# Mutating a minibinder against a UPF0102 protein

The target is UPF0102 protein USCGTAYLOR_00065, from Gammaproteobacteria.

Target sequence: MKTGERGAWAESIALRYLGARGLRLLTRNYRCLAGEIDIVMKDNDTLVFIEVRYRASTDYGSPLETINHTKQTRILKTASHYLLTHRMSTGHAPCRFDVVVVTGVKPCTEWIKAAFQA

Starting binder: MSDREYLAKKLDLLLKDDDNDPKKLAKQLIDIAEDLVKRNASEELVERVMSVFKMLFTPIVKQSSKNAGKLIKEFDKAFSKVMKKYKKKRKKKQ

The predicted pose of the binder on its target:
Amino acid sequence: MKTGERGAWAESIALRYLGARGLRLLTRNYRCLAGEIDIVMKDNDTLVFIEVRYRASTDYGSPLETINHTKQTRILKTASHYLLTHRMSTGHAPCRFDVVVVTGVKPCTEWIKAAFQA
Amino acid sequence: MSDREYLAKKLDLLLKDDDNDPKKLAKQLIDIAEDLVKRNASEELVERVMSVFKMLFTPIVKQSSKNAGKLIKEFDKAFSKVMKKYKKKRKKKQ
Repeated sequence: MKTGERGAWAESIALRYLGARGLRLLTRNYRCLAGEIDIVMKDNDTLVFIEVRYRASTDYGSPLETINHTKQTRILKTASHYLLTHRMSTGHAPCRFDVVVVTGVKPCTEWIKAAFQA
Repeated sequence: MSDREYLAKKLDLLLKDDDNDPKKLAKQLIDIAEDLVKRNASEELVERVMSVFKMLFTPIVKQSSKNAGKLIKEFDKAFSKVMKKYKKKRKKKQ
């Protein structure tokens, strides 16, 4: 499976996983000049910006990967663009930044709520 | 152009810049907020911009500066001044 195909497959797994848990899809692959957010969903009144990560397997029983500061900044900038260019019912909708890690081919899915602070 | 279109263009220019120096970023964010006040943008838009810019600034500064607390206080103070100017301008328009 090529990198692009694996990424799209992992996003589909994440969408199904999160949808089964009550989140509603707003958009996929949101882009601006600062970067891209893989998935934007609603968890009740909370706007959730989601990064999907794929791993072929766990290394040495490795802990969950964190998003490096450069990537976090790009996600924050892209989310800011989304929040300021889309109409909201209020001026300050709560938002959250989550990570979904898809491991292997079965796959194993892990959802990390509030993976970094906004 | 509309205020939202204006804001989108300014965000595109700001977001191209990979330099995340906290003082430079703070100035850029405050300048955009001041521009919206000069344009007499709606209260809803000005409040949303302030909320979102605080959300953007805080984690970037905490990641990159030993003086994050001081810089965040200075940023908040600068934004309060912008909001005071905005409220005064809207009273004159009554």

All structures and binding outcomes here are computed predictions, and none is an experimental measurement.

## Step 1: Positions 4, 48 and 63

The binder receives R to E at position 4, R to D at position 48 and Q to I at position 63. R4 sits near the target's like-charged R87, and R48 lies against target L84, M88 and G91. Q63 touches target H69 and hydrogen-bonds to Q72 and T73.

The result is a predicted loss. Both new acids form salt bridges with target R87, but I63 gives up the bonds to Q72 and T73, which may outweigh the improved charge pairing.

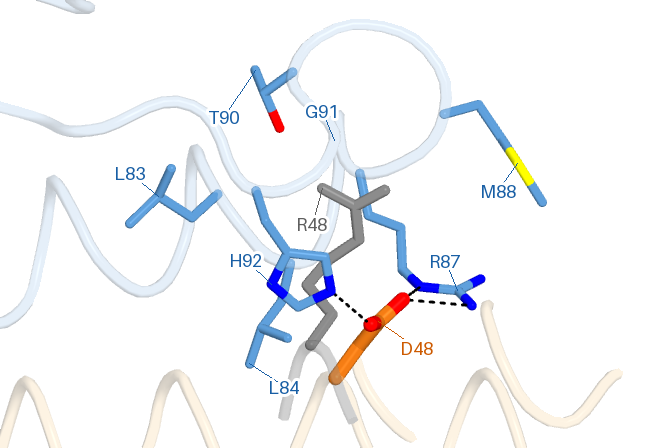
R to D at position 48 near target L84, R87 and H92, with the old side chain gray, the new one orange and target residues blue. Dashes in these pictures mark polar contacts in a single prediction; the text counts only contacts that most of the models share.

## Step 2: Positions 51 and 63

Q to I at position 63 is now paired with S to Y at position 51, where the serine in helix 3 only grazes target G91 and H92.

This variant underperforms in silico. Y51 hydrogen-bonds to the backbone of target A93, while I63 touches only H69. Losing the glutamine's hydrogen bonds is a plausible cost shared with step 1.

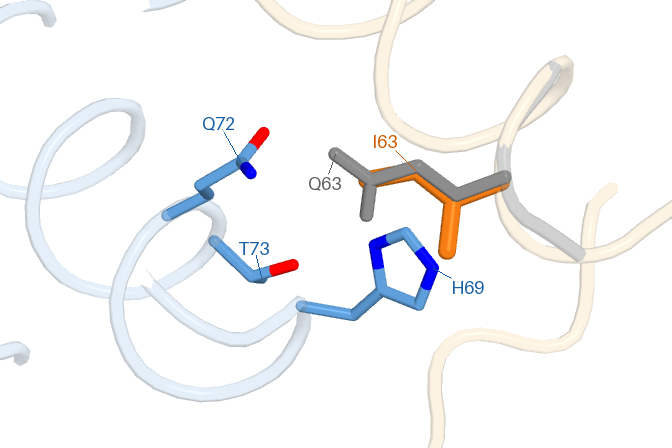
Q to I at position 63, with target H69, Q72 and T73.

## Step 3: Positions 8 and 48

A to M at position 8 accompanies R to D at position 48. A8, in helix 1, just reaches target T85, while R48 hydrogen-bonds to the backbone of target M88.

The pair is predicted to bind more tightly and becomes the running best. M8 rests against target H81 and L84, and D48 against S89. The longer methionine may cover more surface, and the aspartate removes a positive charge near target R87. Either could account for the gain.

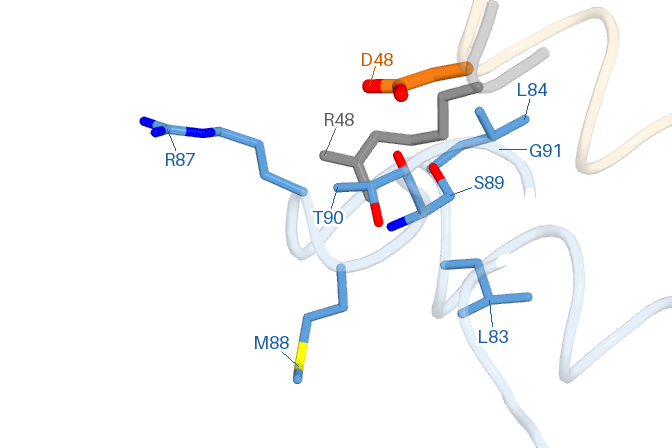
R to D at position 48, with target L84, R87, M88 and S89.

## Step 4: Positions 16 and 62

The mutations are K to A at position 16 and K to R at position 62. K16 brushes target L33, and K62 has no lasting target contact.

They are predicted to be harmless, and the running best stands. Neither new residue holds a contact, so there is probably little at stake at either site.

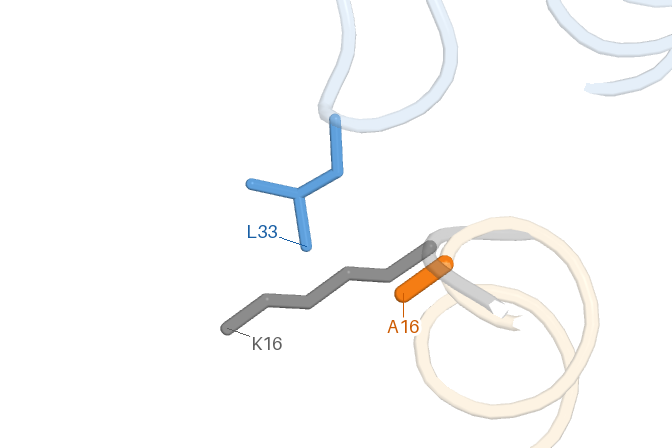
K to A at position 16, with target L33.

## Step 5: Positions 16 and 51

K to A at position 16, beside target L33, is combined with S to Y at position 51. In the running best, S51 hydrogen-bonds to the backbone of target G91.

Predicted binding is essentially unchanged, so neither is kept. A16 touches target L33, while Y51 lies against target H92 and bonds to the A93 backbone. Trading one backbone partner for another may be a roughly even exchange.

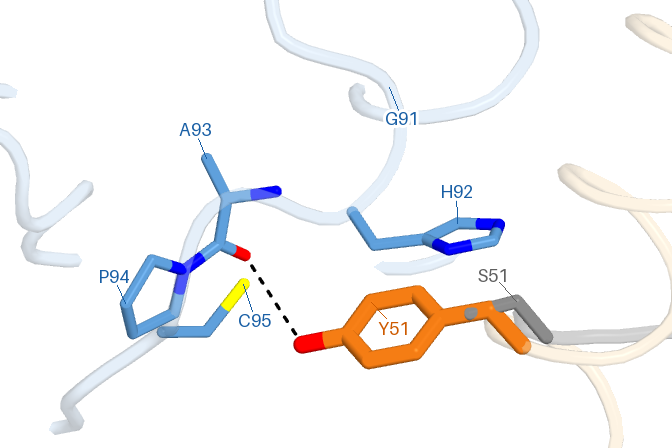
S to Y at position 51, with target G91, H92 and A93.

## Step 6: Positions 17 and 55

This step makes D to E at position 17 and M to N at position 55. The loop residue D17 bonds through its backbone to target K77, and M55 sits against target S80 and L83.

The variant is predicted to bind more weakly. E17 keeps the backbone bond, but the binder shifts, and N55 engages the target from H92 to C95 instead. These new, partly polar contacts may be a poor substitute for methionine's greasy ones.

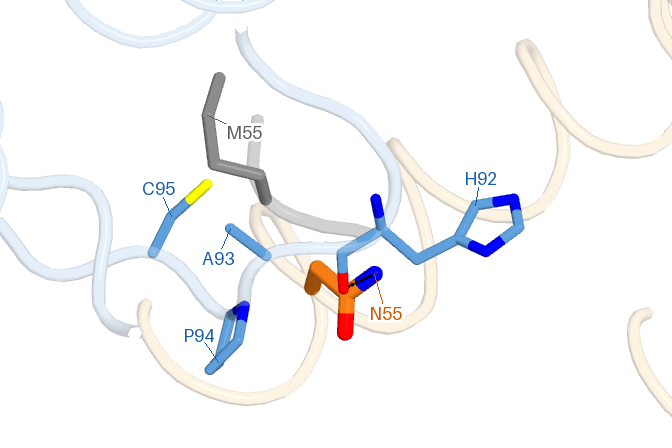
M to N at position 55, with the old binder overlaid on the new pose beside target H92 to C95.

## Step 7: Positions 4 and 51

R to E at position 4 joins S to Y at position 51. Here R4 hydrogen-bonds to the backbone of target L84, and S51 to that of target G91.

This brings a predicted gain, and both mutations enter the running best. E4 forms a salt bridge with target R87, and binder L45 and D48 also settle against that arginine. Y51 rests on target H92 and bonds to the H92 and A93 backbone. Since step 5 was neutral with the same tyrosine, the charge reversal probably matters, although it is not tested alone.

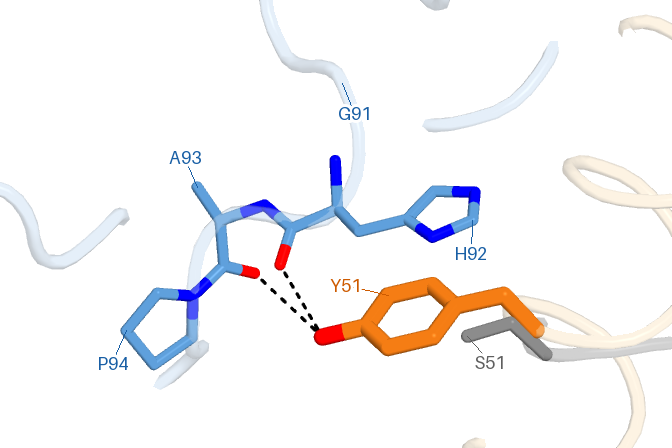
S to Y at position 51, with target G91 to P94.

## Step 8: Positions 11, 15 and 52

The mutations are L to M at position 11, L to D at position 15 and V to I at position 52. On the target, L11 touches H81 and L84, L15 touches K77 and H81, and V52 touches S80, L83 and L84.

A large predicted loss follows. I52 keeps the valine's partners, but M11 loses target H81, and D15 contacts target L33 and A34 instead of the helix. Placing a charge where leucine supplied nonpolar packing is the likeliest cause.

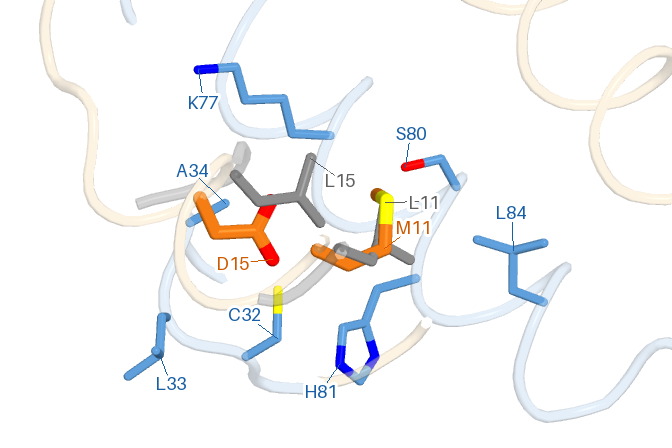
L to D at position 15 and L to M at position 11, with target L33, A34, K77, H81 and L84.

## Step 9: Positions 12 and 56

D to E at position 12 comes with L to F at position 56. D12 touches target L33 and hydrogen-bonds to H81, while L56 nestles among target L76, K77 and S80.

The combination is predicted to be harmful. E12 keeps the bond to target H81 but leaves L33, and F56 retains only target S80. A rigid ring may fit this site less well than leucine.

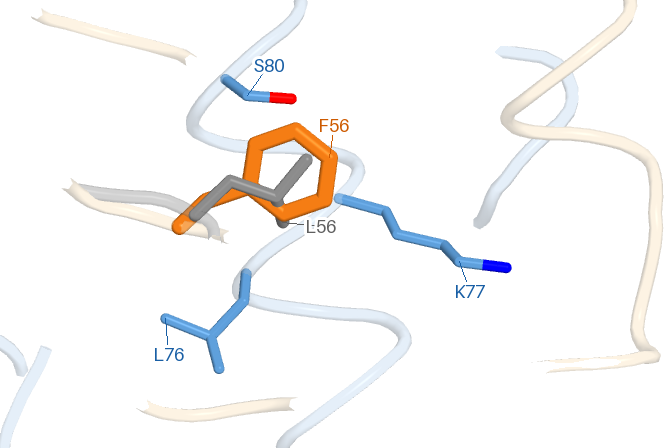
L to F at position 56, with target L76, K77 and S80.

## Step 10: Positions 17 and 45

Next are D to A at position 17 and L to F at position 45. D17 makes its backbone bond to target K77, and L45 leans on target R87.

The design underperforms in silico. Both contacts survive the mutations, so the contacts offer no explanation.

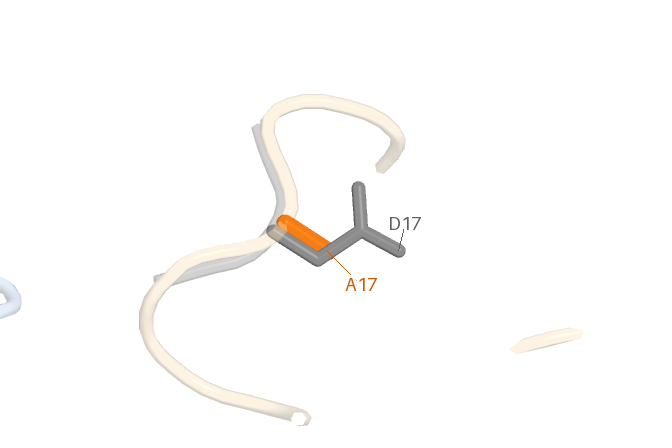
D to A at position 17, with no target residue near enough to be drawn.

## Step 11: Positions 17 and 44

D to E at position 17, the backbone partner of target K77, is tried with E to L at position 44, which skims target R87.

Binding is predicted to be weaker. E17 keeps the bond, and L44 remains at the fringe of target R87, leaving the cause unclear.

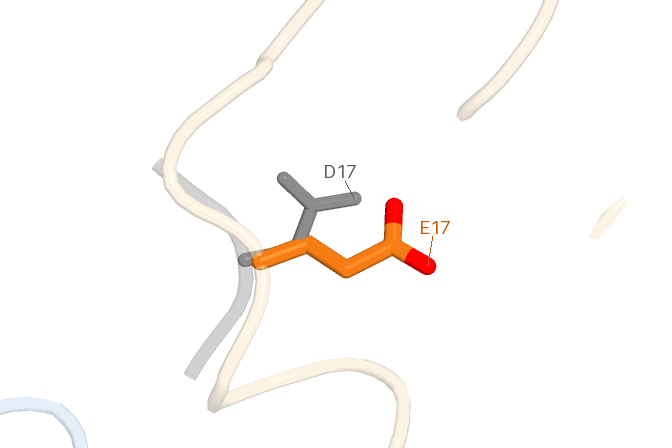
D to E at position 17, where no target residue lies close enough to show.

## Step 12: Positions 12 and 48

The binder takes D to H at position 12 and D to Y at position 48. D12 hydrogen-bonds to target H81. D48 now forms a salt bridge with target R87 and a hydrogen bond with H92.

The outcome is a predicted loss. H12 of the binder touches only target L33. Y48 spreads across target L83, L84, R87, G91 and H92 and makes new hydrogen bonds, but cannot form the salt bridge. Broader contact may not compensate for the missing charge.

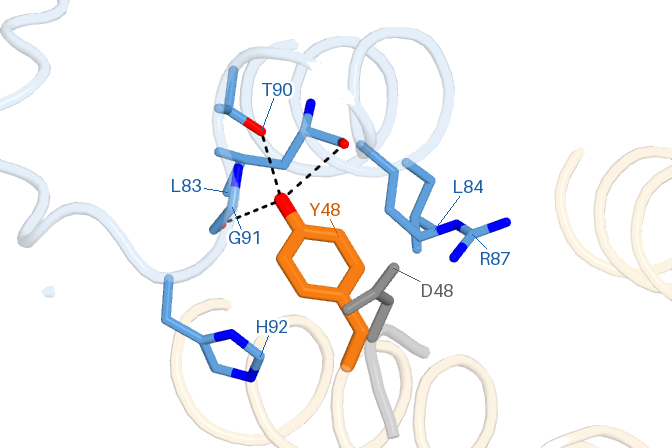
D to Y at position 48, with target L83, L84, R87 and T90 to H92.

## Step 13: Positions 14, 47 and 60

This step brings L to F at position 14, E to I at position 47 and I to L at position 60. L14 and E47 only graze target K77 and H92, respectively, and I60 rests on target T73.

The set is predicted to be harmful. F14 now lies against target K77, L60 adds target L76, and I47 stays marginal. The added contacts do not explain the loss.

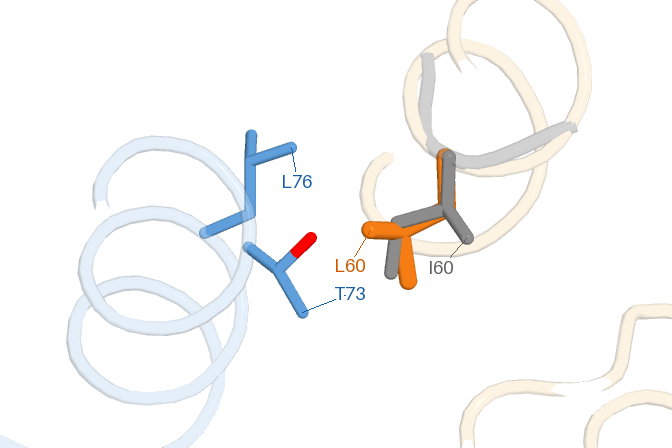
I to L at position 60, with target T73 and L76.

## Step 14: Positions 16, 45 and 59

The mutations are K to Y at position 16, L to E at position 45 and P to L at position 59. On the target, K16 touches L33, L45 touches R87, and P59 touches L76 and A118.

The variant is predicted to bind far more weakly. Y16 stays on target L33. E45 forms a salt bridge with target R87 while binder D48 loses its own, suggesting that the acids compete. L59 extends to target F97 and Q117, and its bulk may disturb the fit.

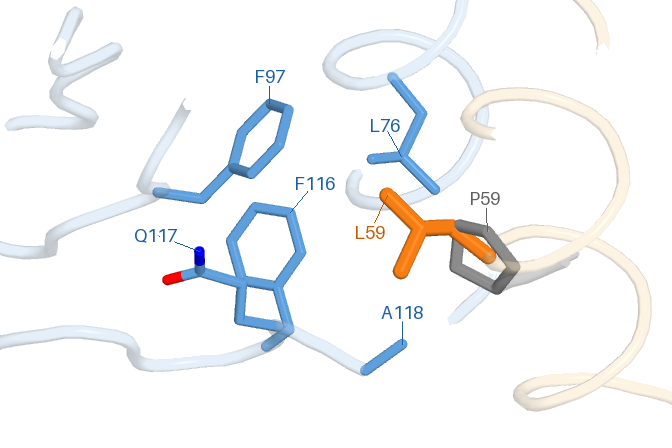
P to L at position 59, with target L76, F97, Q117 and A118.

## Step 15: Positions 7 and 15

L to K at position 7 is paired with L to D at position 15. L7 covers target L84, and L15 lies against target K77 and H81.

The predicted loss is large, and the binder's placement becomes too uncertain to read contacts from. Charges probably disrupt the nonpolar face of helix 1, consistent with the D15 variant in step 8.

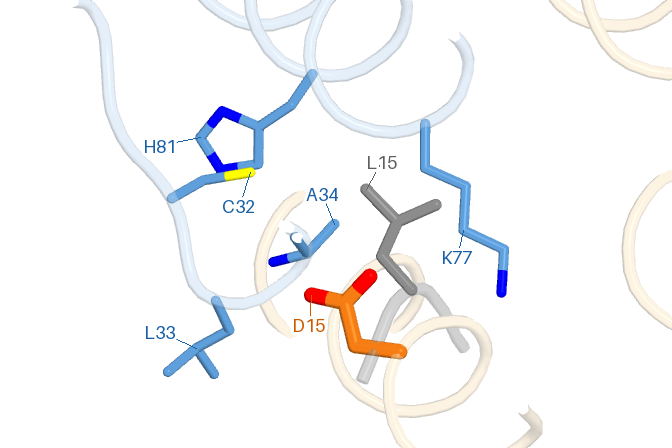
L to D at position 15, with target L33, A34, K77 and H81.

## Step 16: Positions 56 and 63

Here the mutations are L to R at position 56 and Q to S at position 63. L56 sits among target L76, K77 and S80, and Q63 reaches target H69, Q72 and T73.

This design badly underperforms in silico, with no reliable binding arrangement. Arginine would put a positive charge into a nonpolar contact beside target K77, and serine may be too short to reach the glutamine's partners.

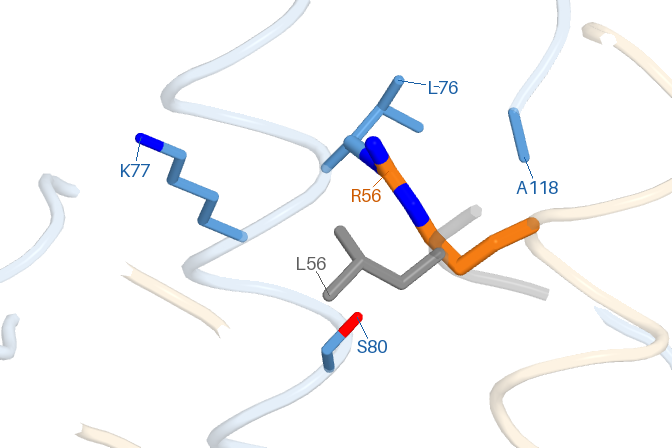
L to R at position 56, with target L76, K77, S80 and A118.

## Step 17: Positions 17 and 49

D to V at position 17 accompanies V to I at position 49. D17 bonds through its backbone to target K77, and V49 lightly touches target L84.

The pair is predicted to be harmless and is not kept. Both contacts persist, and binder D18 gains a salt bridge with target R74. The backbone bond survives every substitution tried at position 17, so it seems not to depend on the side chain.

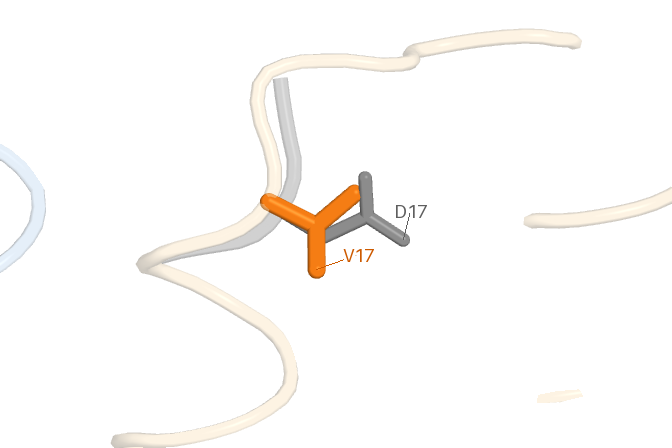
D to V at position 17, with no target residue within drawing range.

## Step 18: Positions 44, 47 and 59

The binder receives E to V at position 44, E to S at position 47 and P to G at position 59. E44 and E47 lie at the edges of target R87 and H92, and P59 sits against target L76 and A118.

The trio outperforms the running best in silico and replaces it. All three new residues make only faint contact. Binder M55 regains target L83, while Q63 touches target Q72, without its earlier hydrogen bonds, and leaves H69. Removing proline's ring may let helix 3 settle differently, though the glutamate replacements could also contribute.

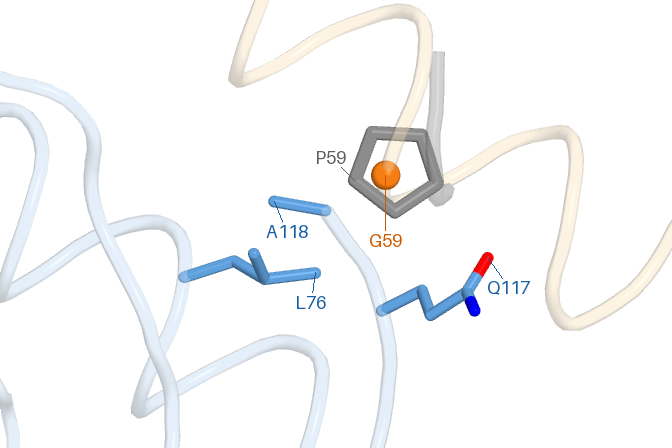
P to G at position 59, with target L76, Q117 and A118.

## Step 19: Positions 12, 43 and 63

The mutations are D to H at position 12, E to G at position 43 and Q to I at position 63. D12 touches target L33 and bonds to H81, E43 has no lasting target contact, and Q63 rests on target Q72.

Predicted binding stays about level, and the running best is retained. Binder H12 loses the bond to target H81, G43 makes no steady contact, and I63 lies against target H69, Q72 and L76. Isoleucine may cost less than in steps 1 and 2 because Q63 no longer has hydrogen bonds to lose.

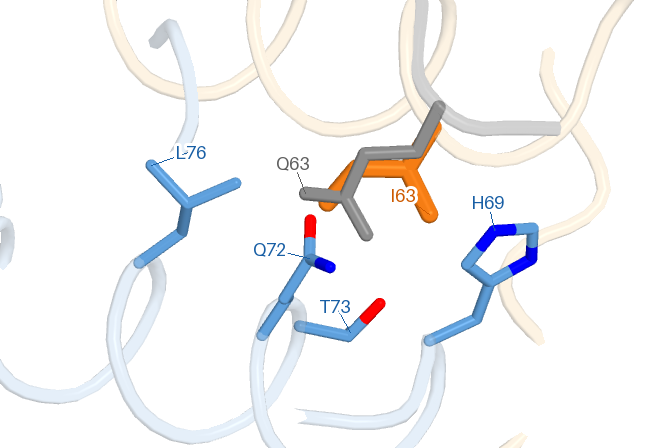
Q to I at position 63, with target H69, Q72, T73 and L76.

## The resulting design

The best design overall comes from step 18. It carries M8 and D48 from step 3, E4 and Y51 from step 7, and V44, S47 and G59 from step 18. It is predicted to bind far more tightly than the starting binder, with a confidently modelled interface.

Final sequence: MSDEEYLMKKLDLLLKDDDNDPKKLAKQLIDIAEDLVKRNASEVLVSDVMYVFKMLFTGIVKQSSKNAGKLIKEFDKAFSKVMKKYKKKRKKKQ

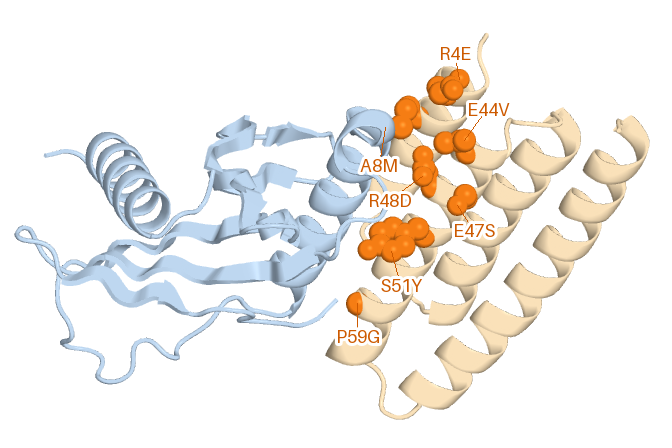
The final complex, with the target pale blue, the binder pale orange and side chains that differ from the start as orange spheres.

## What this target wants

The predictions favor nonpolar side chains along the target helix running from T73 to L84. Binder L7, M8, L11 and L15 provide them from helix 1, and V52, M55, L56 and I60 from helix 3.

Around this core, they favor acids at binder positions 4 and 48 to pair with target R87, with leucine beside them at position 45. Tyrosine at position 51 suits the target's H92 and A93 loop, and glycine is the favored residue at position 59. Binder D12, N20 and the backbone of residue 17 hydrogen-bond to target H81 or K77, though the D12 bond can be lost in a neutral design. Glutamine at position 63 appears most useful when it can hydrogen-bond.

Because the mutations come in groups, the cautions are inferences. The predictions argue most strongly against charges at binder positions 7, 15 and 56, and also against a further acid at 45, asparagine at 55 and added bulk at 56 or 59. Extra contacts alone are a poor guide, since several variants gain them and are still predicted to bind more weakly.